Student: The target is a nucleotidyltransferase from Microbacteriaceae: MTTLIEPDIVALWLVDEVPVRLVWRGERWRASDVPTRIGSRPEDLWHPALTHPVEPWTGWRLQATSARGETLMFEVRQAGDGAWHLLRAFD

The starting binder is this nanobody: EVQLLESGGGLVQPGGSLRLSCAASGRLDNFFAIAWFRQAPGKERELVSEIIFGVFIDYADSVKGRFTISRDNSKNTLYLQMNSLKPEDTAVYYCNAEPGGSPSGGDYWGQGTLVTVSS

Backbone model:
Amino acid sequence: MTTLIEPDIVALWLVDEVPVRLVWRGERWRASDVPTRIGSRPEDLWHPALTHPVEPWTGWRLQATSARGETLMFEVRQAGDGAWHLLRAFD
Amino acid sequence: EVQLLESGGGLVQPGGSLRLSCAASGRLDNFFAIAWFRQAPGKERELVSEIIFGVFIDYADSVKGRFTISRDNSKNTLYLQMNSLKPEDTAVYYCNAEPGGSPSGGDYWGQGTLVTVSS
């Protein structure tokens, strides 16, 4: 048996650019706190030694509760193709 | 605001089939999720099947291979095709819609349609 390590992808439902719902592992999750932006800091975007701009990245940290009653914290990052990748999920 | 009306329930013999319909007063593709739940006497309401983001389809293990969820957006109608029915499928079946517009918003529920599977 081969164990596959695949990036977990989440689908985010955004209202005014803030995630309020997500789909993970085929289940719906509802945001249960106020999501917090995570991502590149301003000092990471520019440095005197850089020969070209550093590409910014953006993501979210949010608590969400599934329809089955499980609550987890999610940290997600938007990949270059626009998909949202799960960085970690924890209670 | 949004109204959901189930139909198609009834009495059927084991091994039979029924098709449930849920007519919505609004566009089905405006919801984060649309679903069928059921509640048997003395049990908690349970998810039967759902369509999420219009594309993710899920089924309870007890109905996989026997039930099929589908929709017709031109008629704003959600369907549940139930084949190979068993006495254990006897329940009130509810249509459910979860909007995506508000974190604090609640779901919409229909009034339910009774399905009885009995010899």
């Amino acid at each position: 048996m081969t164990t596959l390590i695949e990036p977990d992808i989440v689908a985010l439902w955004l209202v005014d650019e803030v995630p309020v719902r997500l789909v993970w592992r085929g289940e719906r999750w509802r945001a249960s706190d106020v999501p917090t932006r995570i991502g590149s800091r301003p000092e990471d975007l520019w440095h005197p030694a850089l020969t070209h701009p550093v590409e910014p990245w953006t993501g979210w940290r949010l608590q969400a509760t599934s329809a089955r009653g499980e609550t987890l914290m999610f940290e997600v990052r938007q990949a270059g193709d626009g998909a949202w990748h799960l960085l970690r999920a924890f209670d | 605001e949004v109204q959901l009306l189930e139909s198609g329930g009834g009495l059927v013999q084991p091994g039979g089939s029924l098709r449930l319909s849920c007519a919505a007063s609004g566009r089905l593709d405006n919801f984060f999720a649309i679903a069928w739940f059921r509640q048997a006497p003395g049990k908690e309401r349970e998810l039967v099947s759902e369509i999420i983001f219009g594309v993710f389809i899920d089924y309870a293990d007890s109905v996989k291979g026997r039930f099929t969820i589908s929709r017709d957006n031109s008629k704003n109608t959600l369907y549940l095709q139930m084949n190979s029915l068993k006495p254990e499928d006897t329940a009130v079946y509810y249509c459910n819609a979860e909007p995506g517009g508000s974190p604090s918003g609640g779901d919409y529920w229909g009034q339910g349609t009774l399905v009885t599977v009995s010899s």

Tutor: Every structure and binding effect we discuss is computed rather than measured.

Student: Numbering each chain sequentially, the first candidate is Glu50→Tyr in the binder's CDR2. In the model, does it tighten or loosen the complex?

Tutor: It loosens it, though the comparison is uncertain. An acid becomes an aromatic ring, but neither version docks convincingly, so no contact explains the result. The starting design remains the template, the best so far on which each candidate is built.

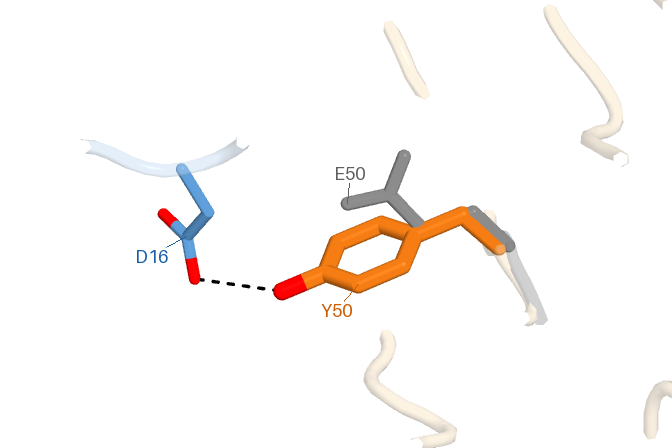
Glu50→Tyr near target Asp16, with the old binder laid onto the new pose; close-ups show old side chains in gray, new ones in orange and target residues in blue. Throughout, dashed lines are the polar contacts of just the one model drawn; the text follows the consensus of the predictions, so the two can differ.

Student: Should Phe32→Lys, in CDR1, be considered a gain-of-binding variant?

Tutor: No, it is predicted to lose binding. A flexible, charged chain replaces a hydrophobic ring, but again both placements are too uncertain to reveal a cause. Phe32 stays.

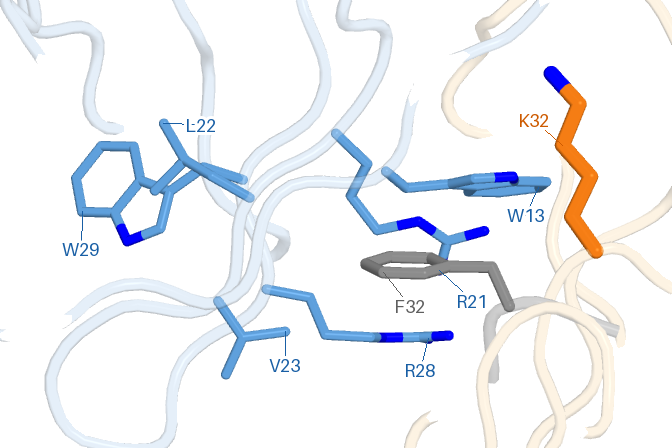
Phe32→Lys with target Trp13, Arg21, Leu22, Val23, Arg28 and Trp29.

Student: True or false: relative to the template, Glu98→Asp in CDR3 would favor binding.

Tutor: True, and by a large predicted margin. The binder now settles into a well-defined position, with Asp98 forming salt bridges to target Arg21 and Arg30. The charge is unchanged, so the shorter side chain probably holds its carboxylate where both arginines can reach it. This becomes the template.

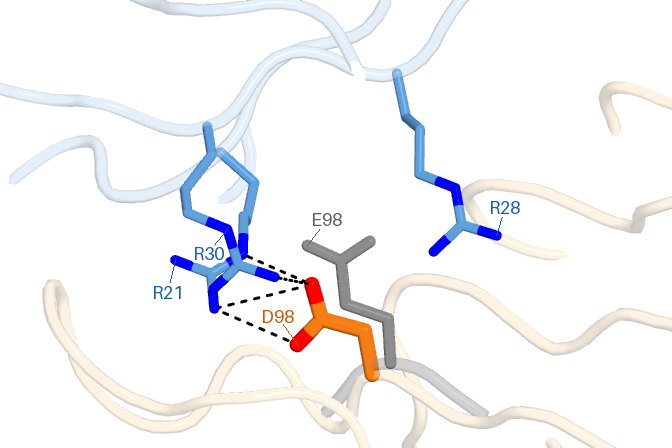
Glu98→Asp with target Arg21, Arg28 and Arg30.

Student: Is Gly106→Asp, also in CDR3, worse at binding than the template?

Tutor: No, they are predicted to be comparable. Gly106 only grazes target Arg30, and the aspartate finds no lasting partner, so an acid near an arginine does not guarantee a salt bridge. Binder Asp58 does pair with target Arg68, without net benefit. We keep the glycine.

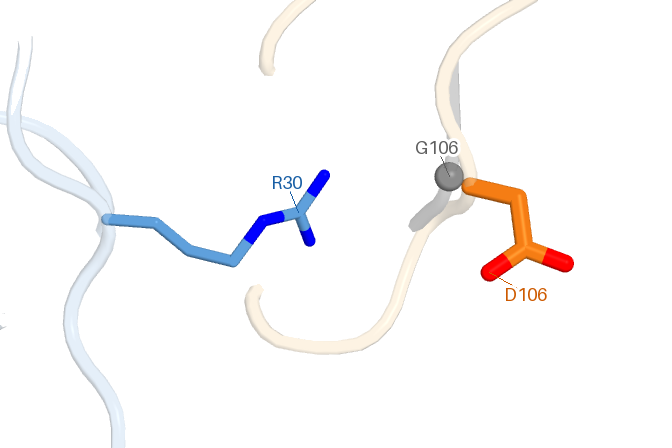
Gly106→Asp with target Arg30.

Student: Would you classify Phe32→Val as affinity-enhancing, affinity-reducing or neutral?

Tutor: Strongly affinity-reducing, in the prediction. The template's Phe32 nestles against target Trp13, Arg21, Leu22, Val23 and Arg28, whereas with valine the binder has no reliable placement. Valine is hydrophobic too, but presumably too small to cover that patch. The ring stays.

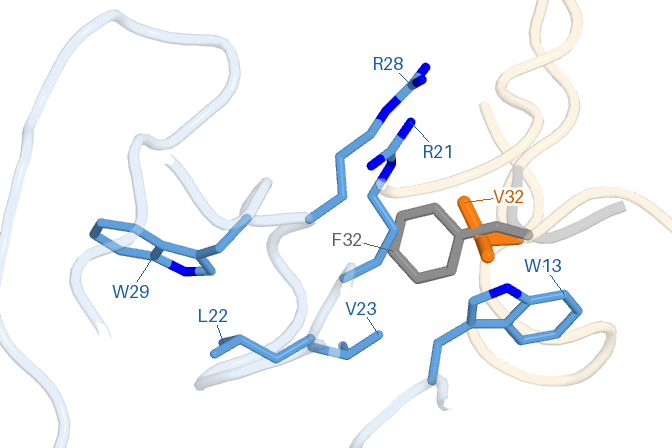
Phe32→Val, with the variant laid onto the earlier pose, beside target Trp13, Arg21, Leu22, Val23, Arg28 and Trp29.

Student: Would Ser104→Pro in CDR3 be preferred for engaging the target?

Tutor: No, the template is expected to bind better and is retained. Neither residue keeps hold of the target, but contacts shift elsewhere. Binder Phe32 leaves target Leu22, binder Phe56 leaves target Ala11, and binder Ser102 loses its backbone hydrogen bond to target Arg21.

The binder's Asp58 and Asp98 gain salt bridges to target Arg68 and Arg28 respectively, though Asp58 also nears the like-charged target Glu27. Proline's restricted backbone may reshape the loop and shift the whole binder.

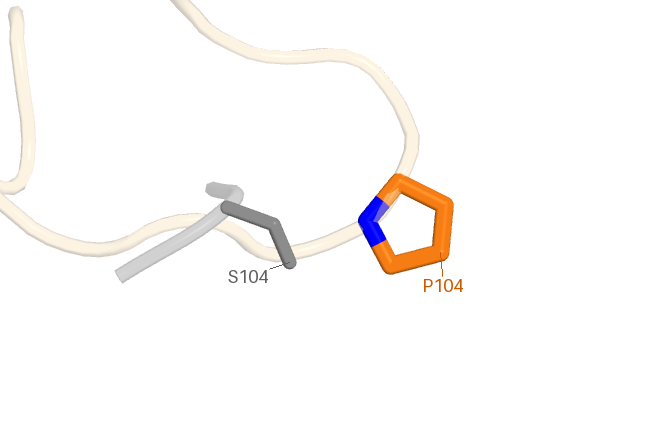
Ser104→Pro, with the old binder laid onto the new pose and no target residue close enough to draw.

Student: Do Phe32→Leu and Gly100→Asn together tighten or loosen the modelled complex?

Tutor: They loosen it greatly, so neither is kept. The template has Phe32's packing and a backbone hydrogen bond from Gly100, in CDR3, to target Trp13; the candidate has no dependable docking position. Leucine may cover the patch poorly, or asparagine may disturb the loop, but we cannot separate their effects.

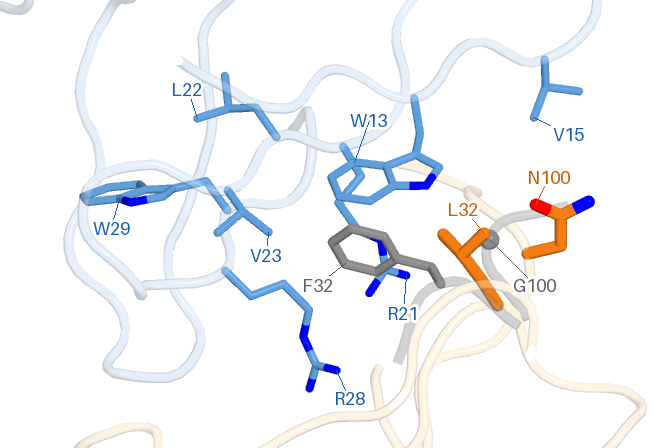
Phe32→Leu and Gly100→Asn with target Trp13, Val15, Arg21, Leu22, Val23, Arg28 and Trp29.

Student: Is Phe56→Ile, in CDR2, a gain-of-binding variant?

Tutor: No, it loses binding in the model. Phe56 lies against target Ala11 and Val23, while isoleucine keeps Val23 but trades Ala11 for Gly26. Binder Phe32 and Phe53 lose target Leu22 and Leu12 respectively, and binder Gly105 loses its backbone hydrogen bond to target Arg21.

New contacts with target Arg28 and Arg68 do not compensate. The ring's reach toward Ala11 seems to matter, and we retain it.

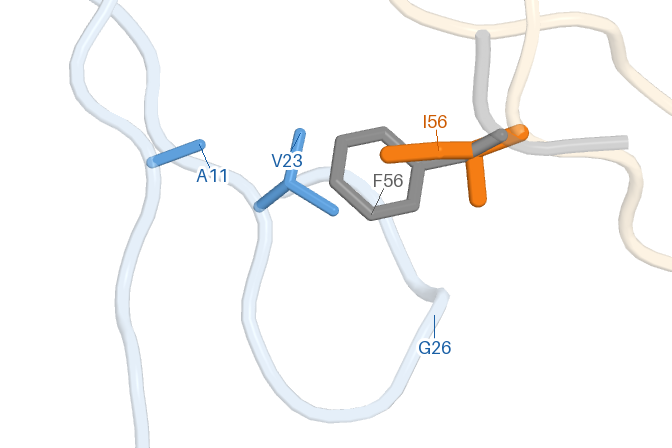
Phe56→Ile with target Ala11, Val23 and Gly26.

Student: True or false: Phe56→Arg combined with Gly105→Pro in CDR3 would favor binding.

Tutor: False; the pair is predicted to disfavor it heavily. Arg56 merely brushes target Val23 and Gly26. Gly105's backbone hydrogen bonds to target Arg21 and Arg30 disappear, with proline only skimming Arg30. Binder Ile52 also leaves target Glu27 and Arg28, and binder Phe32 leaves target Leu22.

A charge on a hydrophobic patch and a rigid residue lacking a backbone NH could each be responsible. The template stands.

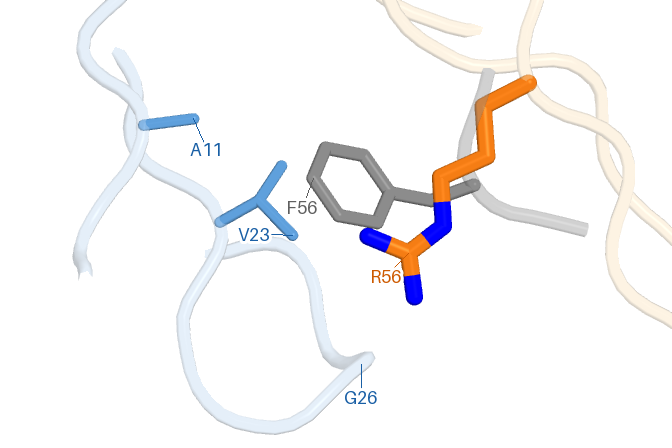
Phe56→Arg with target Ala11, Val23 and Gly26.

Student: Is Phe32→Ile with Ser102→Thr in CDR3 worse at binding than the template?

Tutor: Yes, far worse by prediction, and we drop both. Of Phe32's target partners, isoleucine keeps only Trp13 and Arg21. Thr102 makes glancing contact with target Arg21, where Ser102 has a backbone hydrogen bond.

Packing with target Ala11 and Leu12 and a hydrogen bond to target Arg28 also go, while the binder gains bonds to target Arg68 and brings its Asp58 near target Glu27. This fits a need for the ring at binder position 32, though threonine may share the blame.

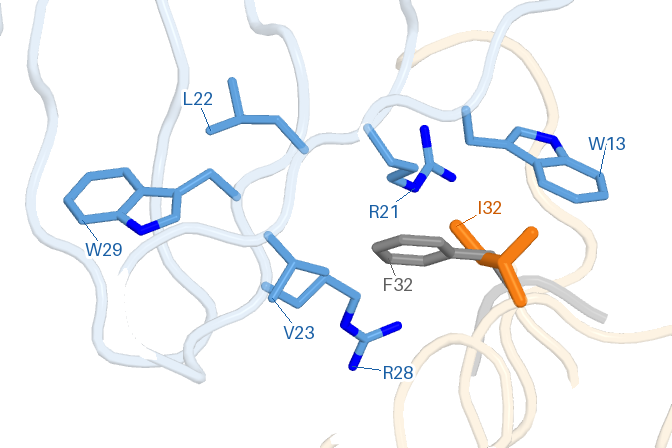
Phe32→Ile with target Trp13, Arg21, Leu22, Val23, Arg28 and Trp29.

Student: How would you classify the effect of Ser102→Arg on affinity?

Tutor: Affinity-reducing, as computed. The backbone hydrogen bond to target Arg21 survives, but neighboring binder Gly105 loses its own. Binder Pro103 and Phe32 also part from target Val20 and Leu22 respectively, although binder Asp98 adds a salt bridge to target Arg28. A bulky positive side chain may unsettle a loop that faces arginines. Ser102 stays.

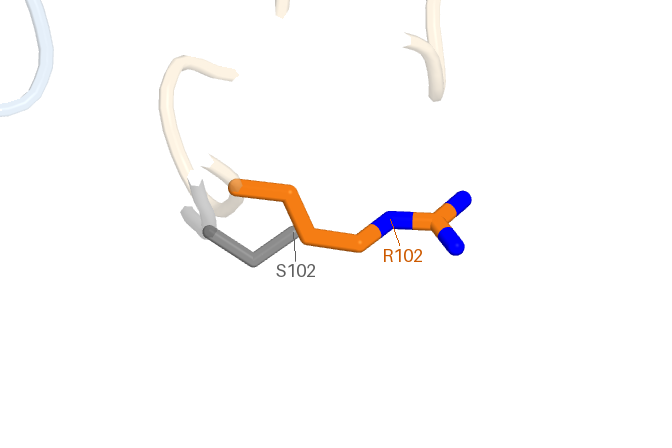
Ser102→Arg, with no target residue close enough to draw.

Student: Would Phe53→Met in CDR2, together with Gly101→Ser in CDR3, be preferred over the template?

Tutor: Yes, the pair is predicted to bind better, and both enter the template. The contacts do not show why. Methionine rests against target Ala11, Leu12, Trp13 and Val23 just as phenylalanine does, and serine, like glycine, only grazes target Val15. Flexible methionine might fit more snugly, or serine might steady the loop, but neither can be credited alone.

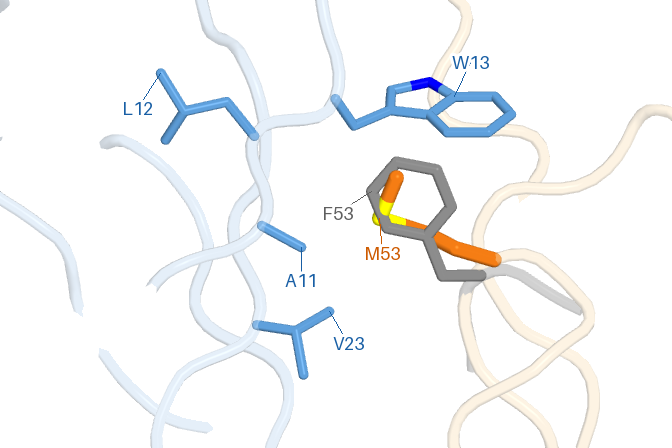
Phe53→Met with target Ala11, Leu12, Trp13 and Val23.

Student: Does Asp58→Asn, in CDR2, tighten or loosen the modelled complex?

Tutor: It tightens it. Aspartate hardly reaches target Gly26, whereas asparagine hydrogen-bonds to that residue's backbone. The amide can donate a hydrogen bond, and it removes a negative charge near target Glu27. These changes apparently outweigh target Arg28 losing its hydrogen bond with binder Asn96 and its salt bridge with binder Asp107. Asn58 joins the template.

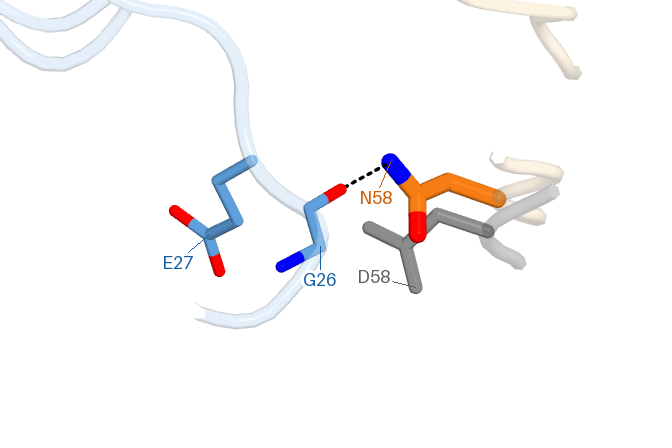
Asp58→Asn with target Gly26 and Glu27.

Student: Should Glu50→Tyr combined with Phe56→Trp count as a gain-of-binding variant?

Tutor: No, it suffers a large predicted loss. In this template, Glu50 forms a salt bridge with target Arg28, and tyrosine offers no stable contact in its place. Trp56 keeps target Ala11 but loses Val23, and binder Ala33 separates from target Arg28. Both the missing charge and the larger ring are plausible causes. We adopt neither substitution.

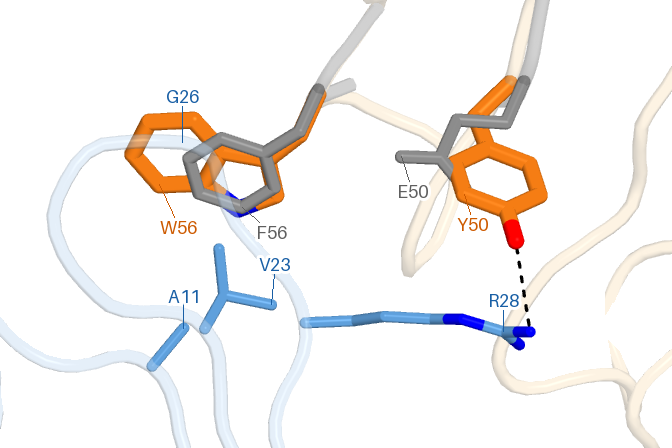
Phe56→Trp and Glu50→Tyr with target Ala11, Val23, Gly26 and Arg28.

Student: True or false: Ile52→Tyr in CDR2 would favor binding.

Tutor: False; the prediction strongly disfavors it. Ile52 sits against target Val23 and Arg28. Tyrosine keeps only Val23, and binder Phe56 loses its own contact with that valine. The longer side chain probably crowds its neighbor, so Ile52 stays.

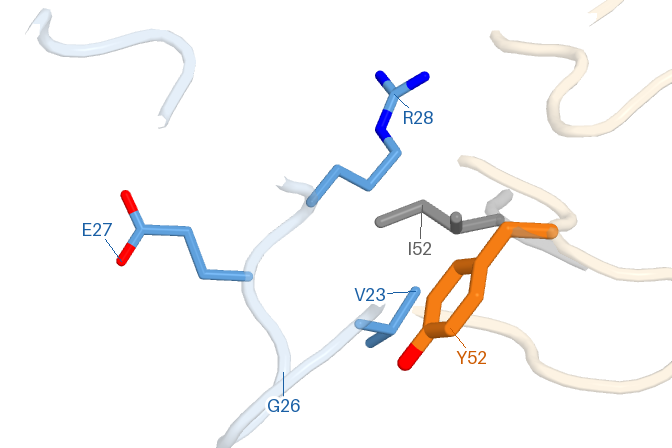
Ile52→Tyr with target Val23, Gly26, Glu27 and Arg28.

Student: Is Met53→Arg worse at binding than the template?

Tutor: Yes, it is expected to be much worse. Arginine retains target Trp13 and Val23 but gives up Ala11 and Leu12. Binder Ile52 loses target Val23, binder Phe56 loses target Ala11, and binder Gly105 loses its hydrogen bond to target Arg21. A new salt bridge from binder Asp98 to target Arg28 does not rescue it. This patch accepts phenylalanine and methionine, so it likely needs a nonpolar side chain. We keep Met53.

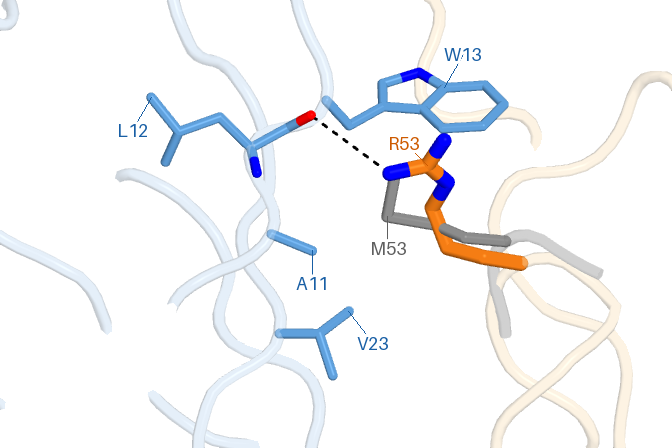
Met53→Arg with target Ala11, Leu12, Trp13 and Val23.

Student: Which design comes out best overall?

Tutor: The one carrying Phe53→Met, Asp58→Asn, Glu98→Asp and Gly101→Ser. It is predicted to bind far better than the start, with a confidently modelled interface.

Its sequence is: EVQLLESGGGLVQPGGSLRLSCAASGRLDNFFAIAWFRQAPGKERELVSEIIMGVFINYADSVKGRFTISRDNSKNTLYLQMNSLKPEDTAVYYCNADPGSSPSGGDYWGQGTLVTVSS

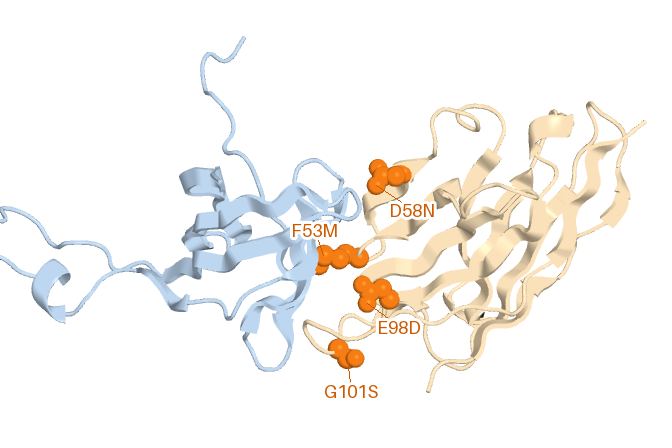
The whole final complex, with the target in pale blue, the binder in pale orange and side chains that differ from the start as orange spheres.

Student: So what does this target want from a binder?

Tutor: The predictions favor hydrophobic cover for the target's strand residues Ala11, Leu12, Trp13 and Val23. The binder supplies it with an aromatic ring at Phe32, a compact branched chain at Ile52, nonpolar Met53, and Phe56 spanning target Ala11 and Val23.

They also favor well-placed acids facing the target's arginines: binder Asp98 for Arg21 and Arg30, binder Asp107 for Arg30, and binder Glu50 for Arg28. Beside target Gly26 and Glu27, the neutral amide of binder Asn58 is preferred to an acid. The binder's CDR3 backbone completes the interface, with Gly100 bonding to target Trp13, Ser102 and Pro103 to target Arg21, and Gly105 to target Arg21 and Arg30.

The predictions argue against shrinking binder Phe32, enlarging Ile52, putting charge into the hydrophobic cluster, or adding proline or bulk around binder positions 102 to 105. Extra salt bridges bring no predicted benefit here when that packing and those backbone bonds are lost.